# Recognizing the helices and loop of a BEN domain

The site on BEN domain-containing protein 5-like, from Clupeocephala, posed a problem of mixed chemistry. Lysines and an arginine lay among leucines and a tyrosine on a helical surface, beside a loop with exposed backbone. A 94-residue minibinder had to meet charged, polar and oily groups at once.

Target sequence: MEKKDGKIHIGTDIWLREEVWRKIDSTTKDSLFVKELAVAIWGTAELMGRSVSGKDCPSKTTEAKPPLTPCKLGTVKECFRGWLIKQNMEKTEREKREKLSGYLISQKIQDLLKKGKKQLK

Starting binder, the first lead: SSEAYALAFLEAFLDAIEEVVEQYEDEDEDYYNHFQDAKNLFYDVVEDGDLDFAFEIIDLMYEGISSKYEDYEDDMDYLKKMYRKFKKVRRKYQ

Here is the predicted structure of the unmutated complex.
């Protein structure tokens, strides 16, 4: 991974502070890796304003939230794959675990929205 | 067998979780659609015989809905009881 000015290039045009990446990369749980990486890439405010796929609600008006940026989502998936490989995970198993990325990010978005509501009290 | 019992329980717990998610689908269709992806993965994992990963997926699902629907006490009371049994079943299997 390329390093420059205290930052690490993690994909596309995305650079994280080295200490942020090191903390994420050192985690031992799939779910925590994906969720914390999403926060590092988008930030809490942007995540709270988006949905993962941006699907319309067929039983409601057309007020769907905009989707996560496809290239940033791709960067999460590539970093997660690399992390799973470092765990010496067999290819078939890591490919299955990669399919959880959208679900895990959706869970993180819901957790952030829940925390935001509690803070309004 | 212990595997057959564990699988039957996991499918019952998944069904109970999905019932809550479906009840509130209109509130968050994006979450519902990603939940369906996790459910499809669960059945793929079971078909491959990887019950350890199947337990992990169900644990992730419960973690998500317990946070998302924390204030929906009526819906969550039954699932909390199932989660206590889930932990026992997982220990016996492993």
């Amino acid at each position: 991974m390329e390093k420059k000015d205290g930052k690490i290039h993690i994909g596309t045009d995305i650079w994280l502070r080295e200490e942020v990446w090191r903390k994420i990369d050192s985690t031992t749980k799939d779910s925590l890796f994906v969720k914390e990486l999403a926060v590092a890439i988008w930030g809490t405010a942007e995540l709270m304003g988006r949905s993962v796929s941006g699907k319309d609600c067929p039983s409601k008006t057309t007020e769907a939230k905009p989707p996560l940026t496809p290239c940033k989502l791709g960067t999460v998936k590539e970093c997660f794959r690399g992390w799973l490989i470092k765990q010496n995970m067999e290819k078939t198993e890591r490919e299955k675990r990669e399919k959880l990325s959208g679900y895990l990010i959706s869970q993180k978005i819901q957790d952030l929205l829940k925390k935001g509501k509690k803070q309004l009290k | 067998s212990s595997e057959a019992y564990a699988l039957a329980f996991l499918e019952a717990f998944l069904d109970a979780i999905e019932e809550v998610v479906e009840q509130y689908e209109d509130e968050d269709e994006d979450y519902y659609n990603h939940f369906q992806d996790a459910k499809n993965l669960f059945y793929d994992v079971v078909e491959d015989g990887d019950l350890d990963f199947a337990f992990e997926i169900i644990d992730l699902m419960y973690e998500g809905i317990s946070s998302k629907y924390e204030d929906y006490e009526d819906d969550m009371d039954y699932l909390k009881k199932m989660y206590r049994k889930f932990k026992k079943v997982r220990r016996k299997y492993q």

All structures and changes in binding described here were computed, not measured.

## The helical face and the neighboring loop

If the binder took arginine in place of Glu29 and tryptophan in place of Phe53, binding was likely to be poorer. Position 29 shifted from target Cys57 to Pro58. The larger ring kept target Arg97 and Leu100 but left Lys96, and binder Glu56 lost its salt bridge to target Arg97. Either replacement could have been responsible.

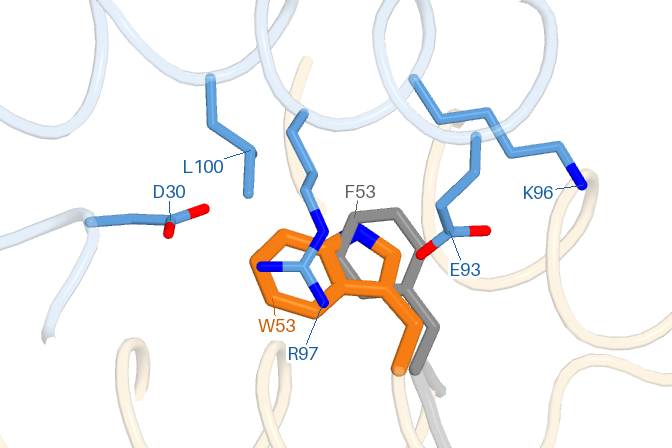
Tryptophan (orange) in place of Phe53 (gray), with target Lys96, Arg97 and Leu100 (blue). Here and below, any dashes link polar atoms that lie close in one sampled model; a bond that most other predictions lack is treated as absent in the text.

It was through asparagine in place of Asp30 and arginine in place of Asn33 that the starting binder was next modified, and its predicted affinity fell sharply. Binder Asp30 had hydrogen-bonded to the backbone of target Val52 and Ser53, whereas asparagine only grazed the loop. Arg33 lay against target Lys55, a plausibly unfavorable pairing of positive charges.

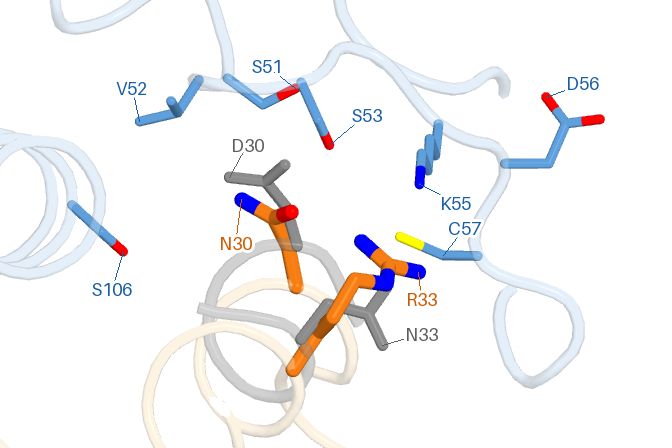
Asparagine in place of Asp30 and arginine in place of Asn33, with target Val52, Ser53 and Lys55.

With leucine in place of Tyr31, modelled binding fell steeply. Leucine retained target Tyr103 and Gln110 and added Ser106 and Gln107, while binder Lys68 lost its hydrogen bond to target Gln110. Wider contact apparently did not compensate for the missing phenolic ring.

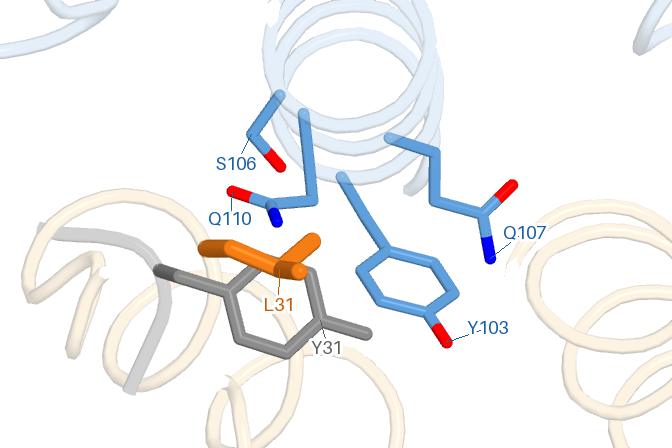
Leucine in place of Tyr31, with target Tyr103, Ser106, Gln107 and Gln110.

If aspartate stood in place of Asn33, binding was expected to be better. The amide had scarcely reached target Lys55, but the similarly sized carboxylate formed a salt bridge with it, the probable source of the gain. This design became the current lead.

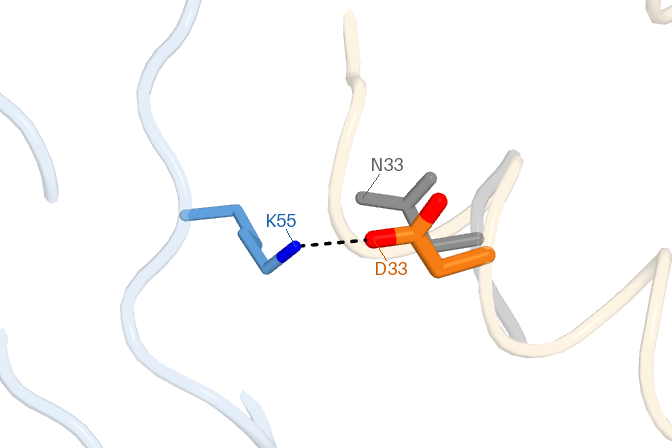
Aspartate in place of Asn33, with target Lys55.

The current lead was modified through isoleucine in place of Glu27 and asparagine in place of Leu60, and its computed affinity dropped greatly. Position 27 gave up a backbone hydrogen bond to target Ser59 and packing against Lys60. Binder Asn60 kept leucine's contacts with target Leu104 and Gln107, though an amide probably suited the oily Leu104 less well.

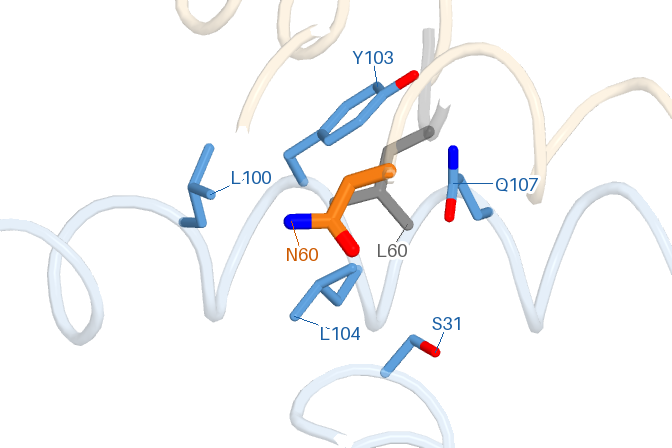
Asparagine in place of Leu60, with target Leu104 and Gln107.

With isoleucine in place of His34 and threonine in place of Glu63, predicted binding fell. Isoleucine still met target Val52 and Tyr103 but lost histidine's contacts with Gly102 and Ser106 and its hydrogen bond to Ser53, suggesting a poorer fit for a branched, nonpolar group. Position 63 stayed marginal to the interface.

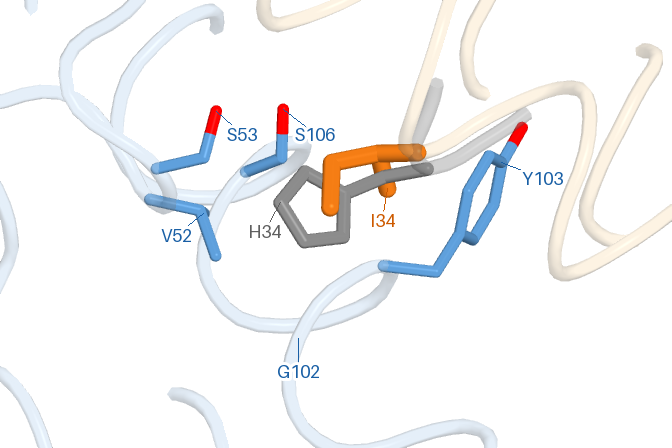
Isoleucine in place of His34, with target Val52, Ser53, Gly102, Tyr103 and Ser106.

If asparagine in place of Asp30 was the binder's only replacement, binding was likely to be poorer. A hydrogen bond to target Ser53 took over from those to the backbone of Val52 and Ser53. Because the two side chains were so alike in shape, this pointed to the carboxylate as the better partner for backbone NH groups.

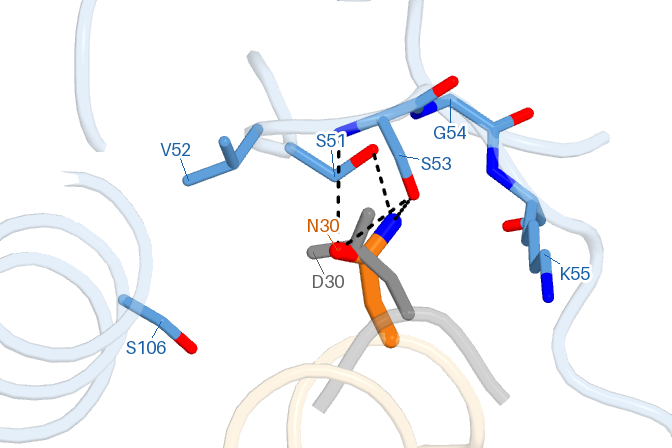
Asparagine in place of Asp30, with target Ser51, Val52 and Ser53.

## Around the target's tyrosine and helical lysines

It was through isoleucine in place of Val45 and glutamate in place of Gly64 that the current lead was altered, and its modelled affinity fell heavily. Position 45 lost a faint contact with target Lys96. Glu64 hydrogen-bonded to target Tyr103 and Gln107, but the binder sat differently, perhaps because the earlier arrangement had no room for a side chain there.

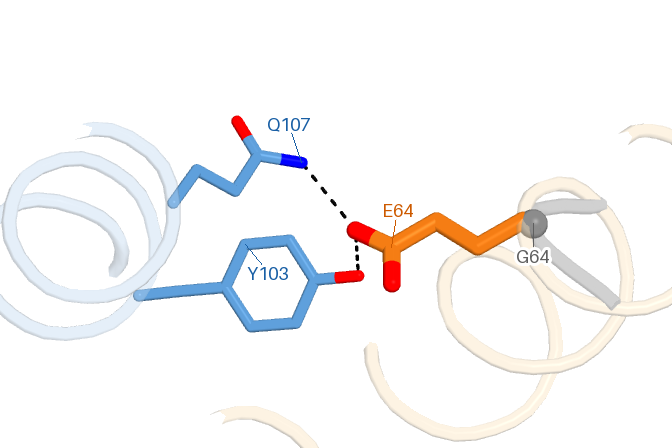
Glutamate in place of Gly64, with target Tyr103 and Gln107 and the old binder overlaid on the new pose.

With aspartate in place of His34 and asparagine in place of Gly64, computed binding fell drastically. Histidine had spanned the target's loop and helix, and glycine had lain near target Gln107. The new complex could not be modelled reliably, so contacts offered no explanation.

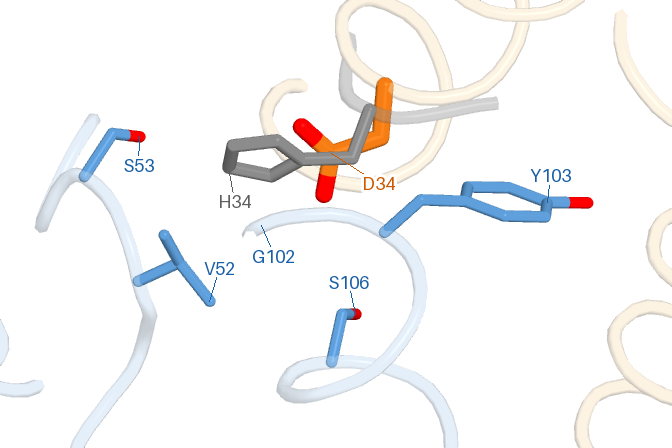
Aspartate in place of His34, with target Val52, Ser53 and Tyr103.

If arginine stood in place of Leu41, binding was expected to be much poorer. Arginine preserved the packing against target Lys96 and Leu100 but brought its charge close to Lys99. Repulsion was a likely cause, and binder Glu56 also lost its salt bridge to target Arg97.

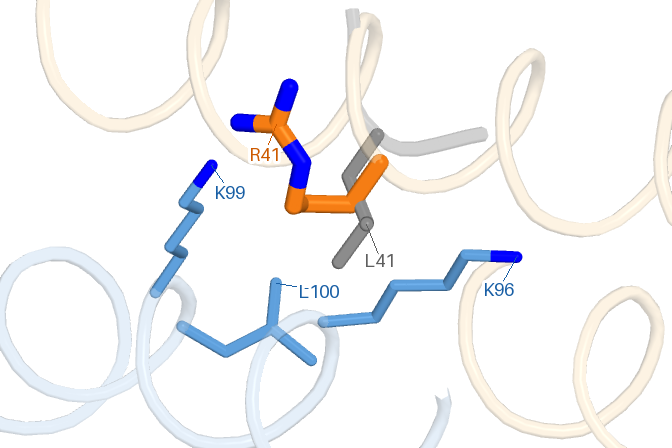
Arginine in place of Leu41, with target Lys96, Lys99 and Leu100.

The binder was modified through glutamine in place of His34 and glutamate in place of Asp44, and its predicted affinity rose. Glutamine kept histidine's packing, though not its hydrogen bond to target Ser53. Glutamate, one methylene longer than aspartate, turned a glancing contact with target Lys99 into a salt bridge. Neither replacement was tested alone, and both passed into the current lead.

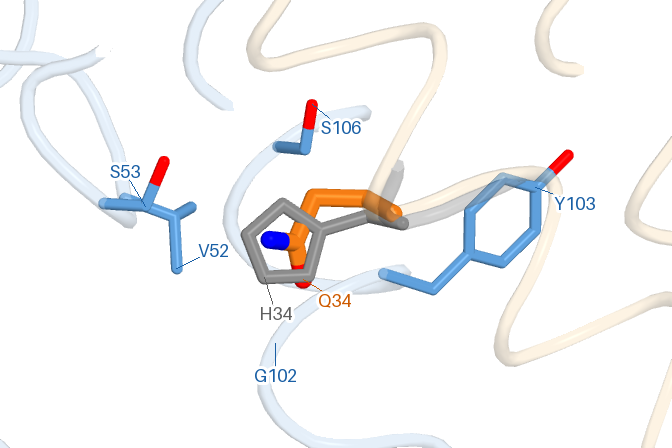
Glutamine in place of His34, with target Val52, Gly102, Tyr103 and Ser106.

## The rim and the middle of the interface

With threonine in place of Ser67 and proline in place of Lys68, modelled binding stayed about level. The lysine's hydrogen bond to target Gln110 disappeared, while binder Tyr24 gained one to target Lys114, possibly in compensation. Position 67 still only skimmed target Asp111. The current lead was retained.

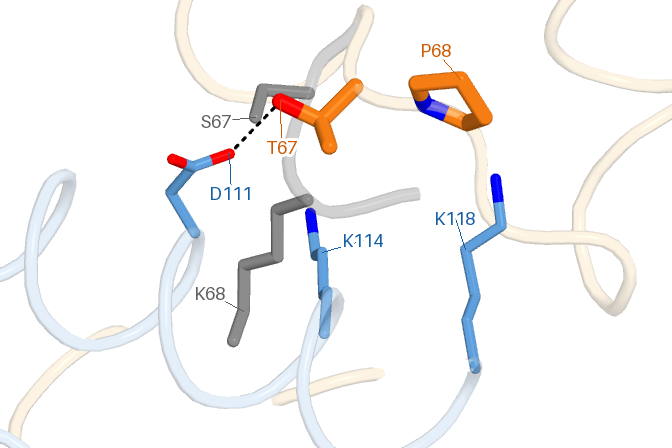
Threonine in place of Ser67 and proline in place of Lys68, with target Asp111, Lys114 and Lys118 and the old binder overlaid on the new pose.

If the binder carried glutamine in place of Leu60, binding was likely to be far poorer. Packing against target Leu104 and the backbone hydrogen bond to Gln107 both survived, although the salt bridge from binder Glu56 to target Arg97 did not. As with asparagine earlier, a polar amide seemed a poor substitute for hydrocarbon here.

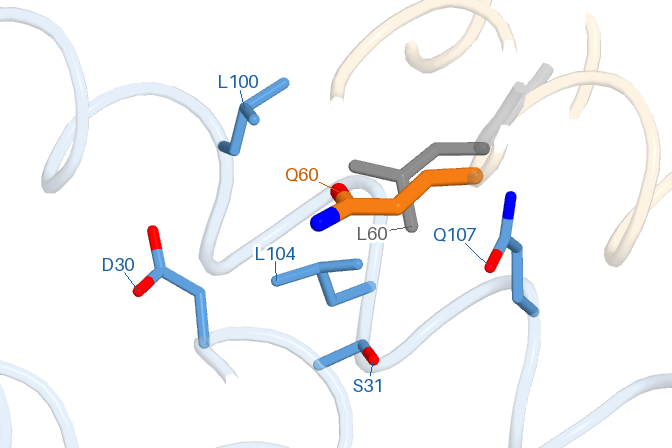
Glutamine in place of Leu60, with target Leu100, Leu104 and Gln107.

It was through methionine in place of Tyr31 and tyrosine in place of Asp48 that the next design arose, and its computed affinity fell sharply. The replacements removed a ring that had rested on target Tyr103 and Gln110 and a charge that had paired with target Lys96. No trustworthy placement emerged to show what the new residues did.

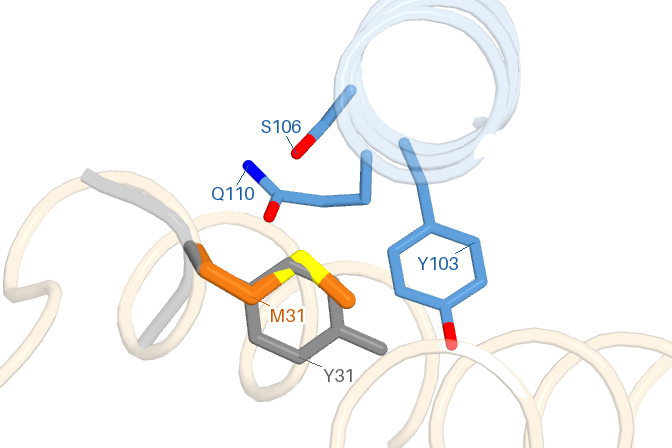
Methionine in place of Tyr31, with target Tyr103, Ser106 and Gln110.

With glycine in place of Ala38 and isoleucine in place of Glu44, predicted binding dropped steeply. Alanine's contact with target Tyr103 vanished, as did the salt bridge to target Lys99. Glycine may also have loosened the binder's helix, but these costs could not be separated.

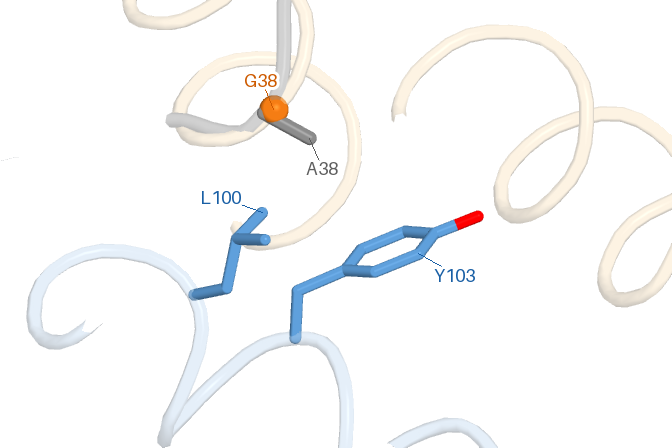
Glycine in place of Ala38, with target Leu100 and Tyr103.

If valine stood in place of Asp26 and threonine in place of Phe35, binding was expected to be comparable. Position 26 held target Ser59 through its backbone, which valine could equally supply, and threonine still reached target Tyr103. Neither replacement was carried forward.

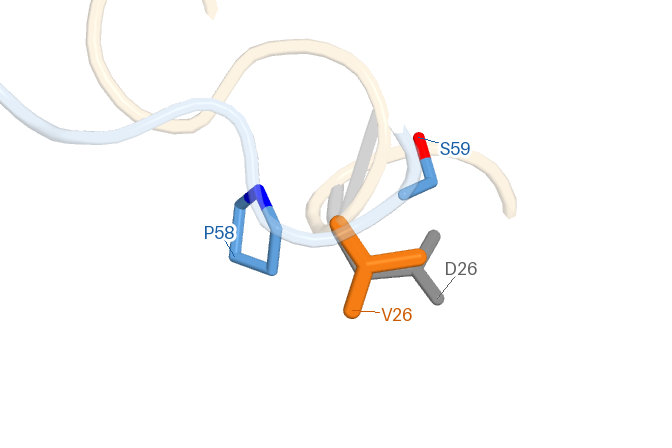
Valine in place of Asp26, with target Pro58 and Ser59.

The current lead was modified through valine in place of Leu41 and leucine in place of Met61, and its modelled affinity rose. Valine kept target Lys96 and Leu100 and added Lys99, without the charge that arginine had brought. Leu61 settled against target Tyr103, which methionine had only brushed. That tyrosine also gained a hydrogen bond with binder Tyr31 and lost contact with binder Phe35. The pair, which may have improved the fit, was kept.

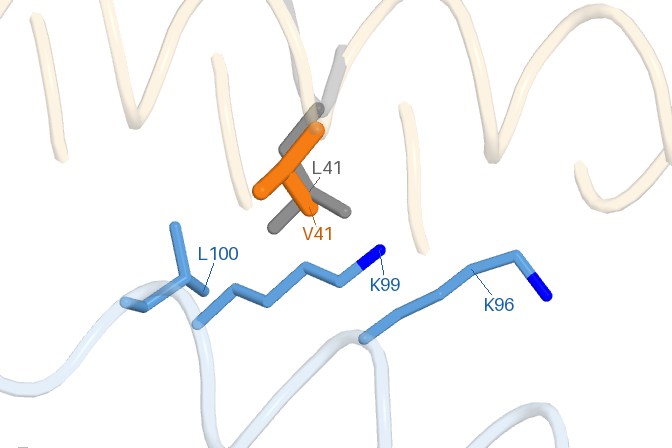
Valine in place of Leu41, with target Lys96, Lys99 and Leu100.

## The interface as a whole

That last design was the best overall, with predicted binding far better than at the start. Its new residues were Asp33, Gln34, Val41, Glu44 and Leu61.

Final binder: SSEAYALAFLEAFLDAIEEVVEQYEDEDEDYYDQFQDAKNVFYEVVEDGDLDFAFEIIDLLYEGISSKYEDYEDDMDYLKKMYRKFKKVRRKYQ

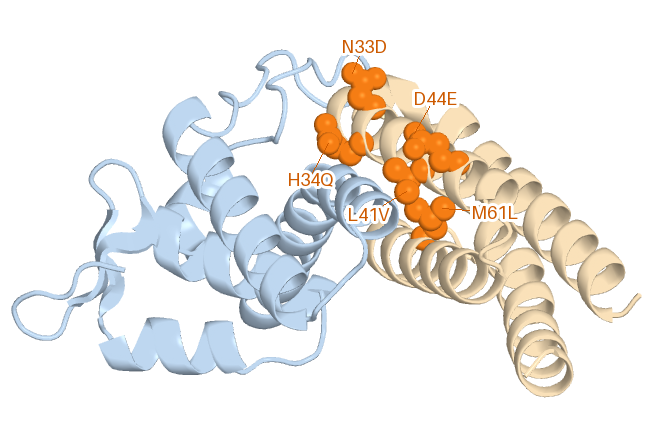
The final complex, with the target pale blue, the binder pale orange and side chains that differ from the start as orange spheres.

The predictions favored a binder with a nonpolar center bordered by carboxylates. In the center, binder Tyr31, Ala38, Val41, Phe53, Leu60 and Leu61 covered target Leu100, Tyr103 and Leu104, while a neutral, polar glutamine at binder position 34 spanned helix and loop. At the border, binder Asp30 engaged the loop's backbone, and Asp33, Glu44 and Asp48 paired with target Lys55, Lys99 and Lys96, respectively. Binder positions 26, 35, 67 and 68 tolerated the replacements tried.

Single replacements argued against asparagine at binder position 30, leucine at 31, positive charge at 41 and a polar amide at 60. Less certainly, because the replacements came in pairs, the predictions also disfavored arginine at 33, isoleucine or aspartate at 34, glycine at 38, loss of the acid at 44 or 48, and larger residues in place of Gly64.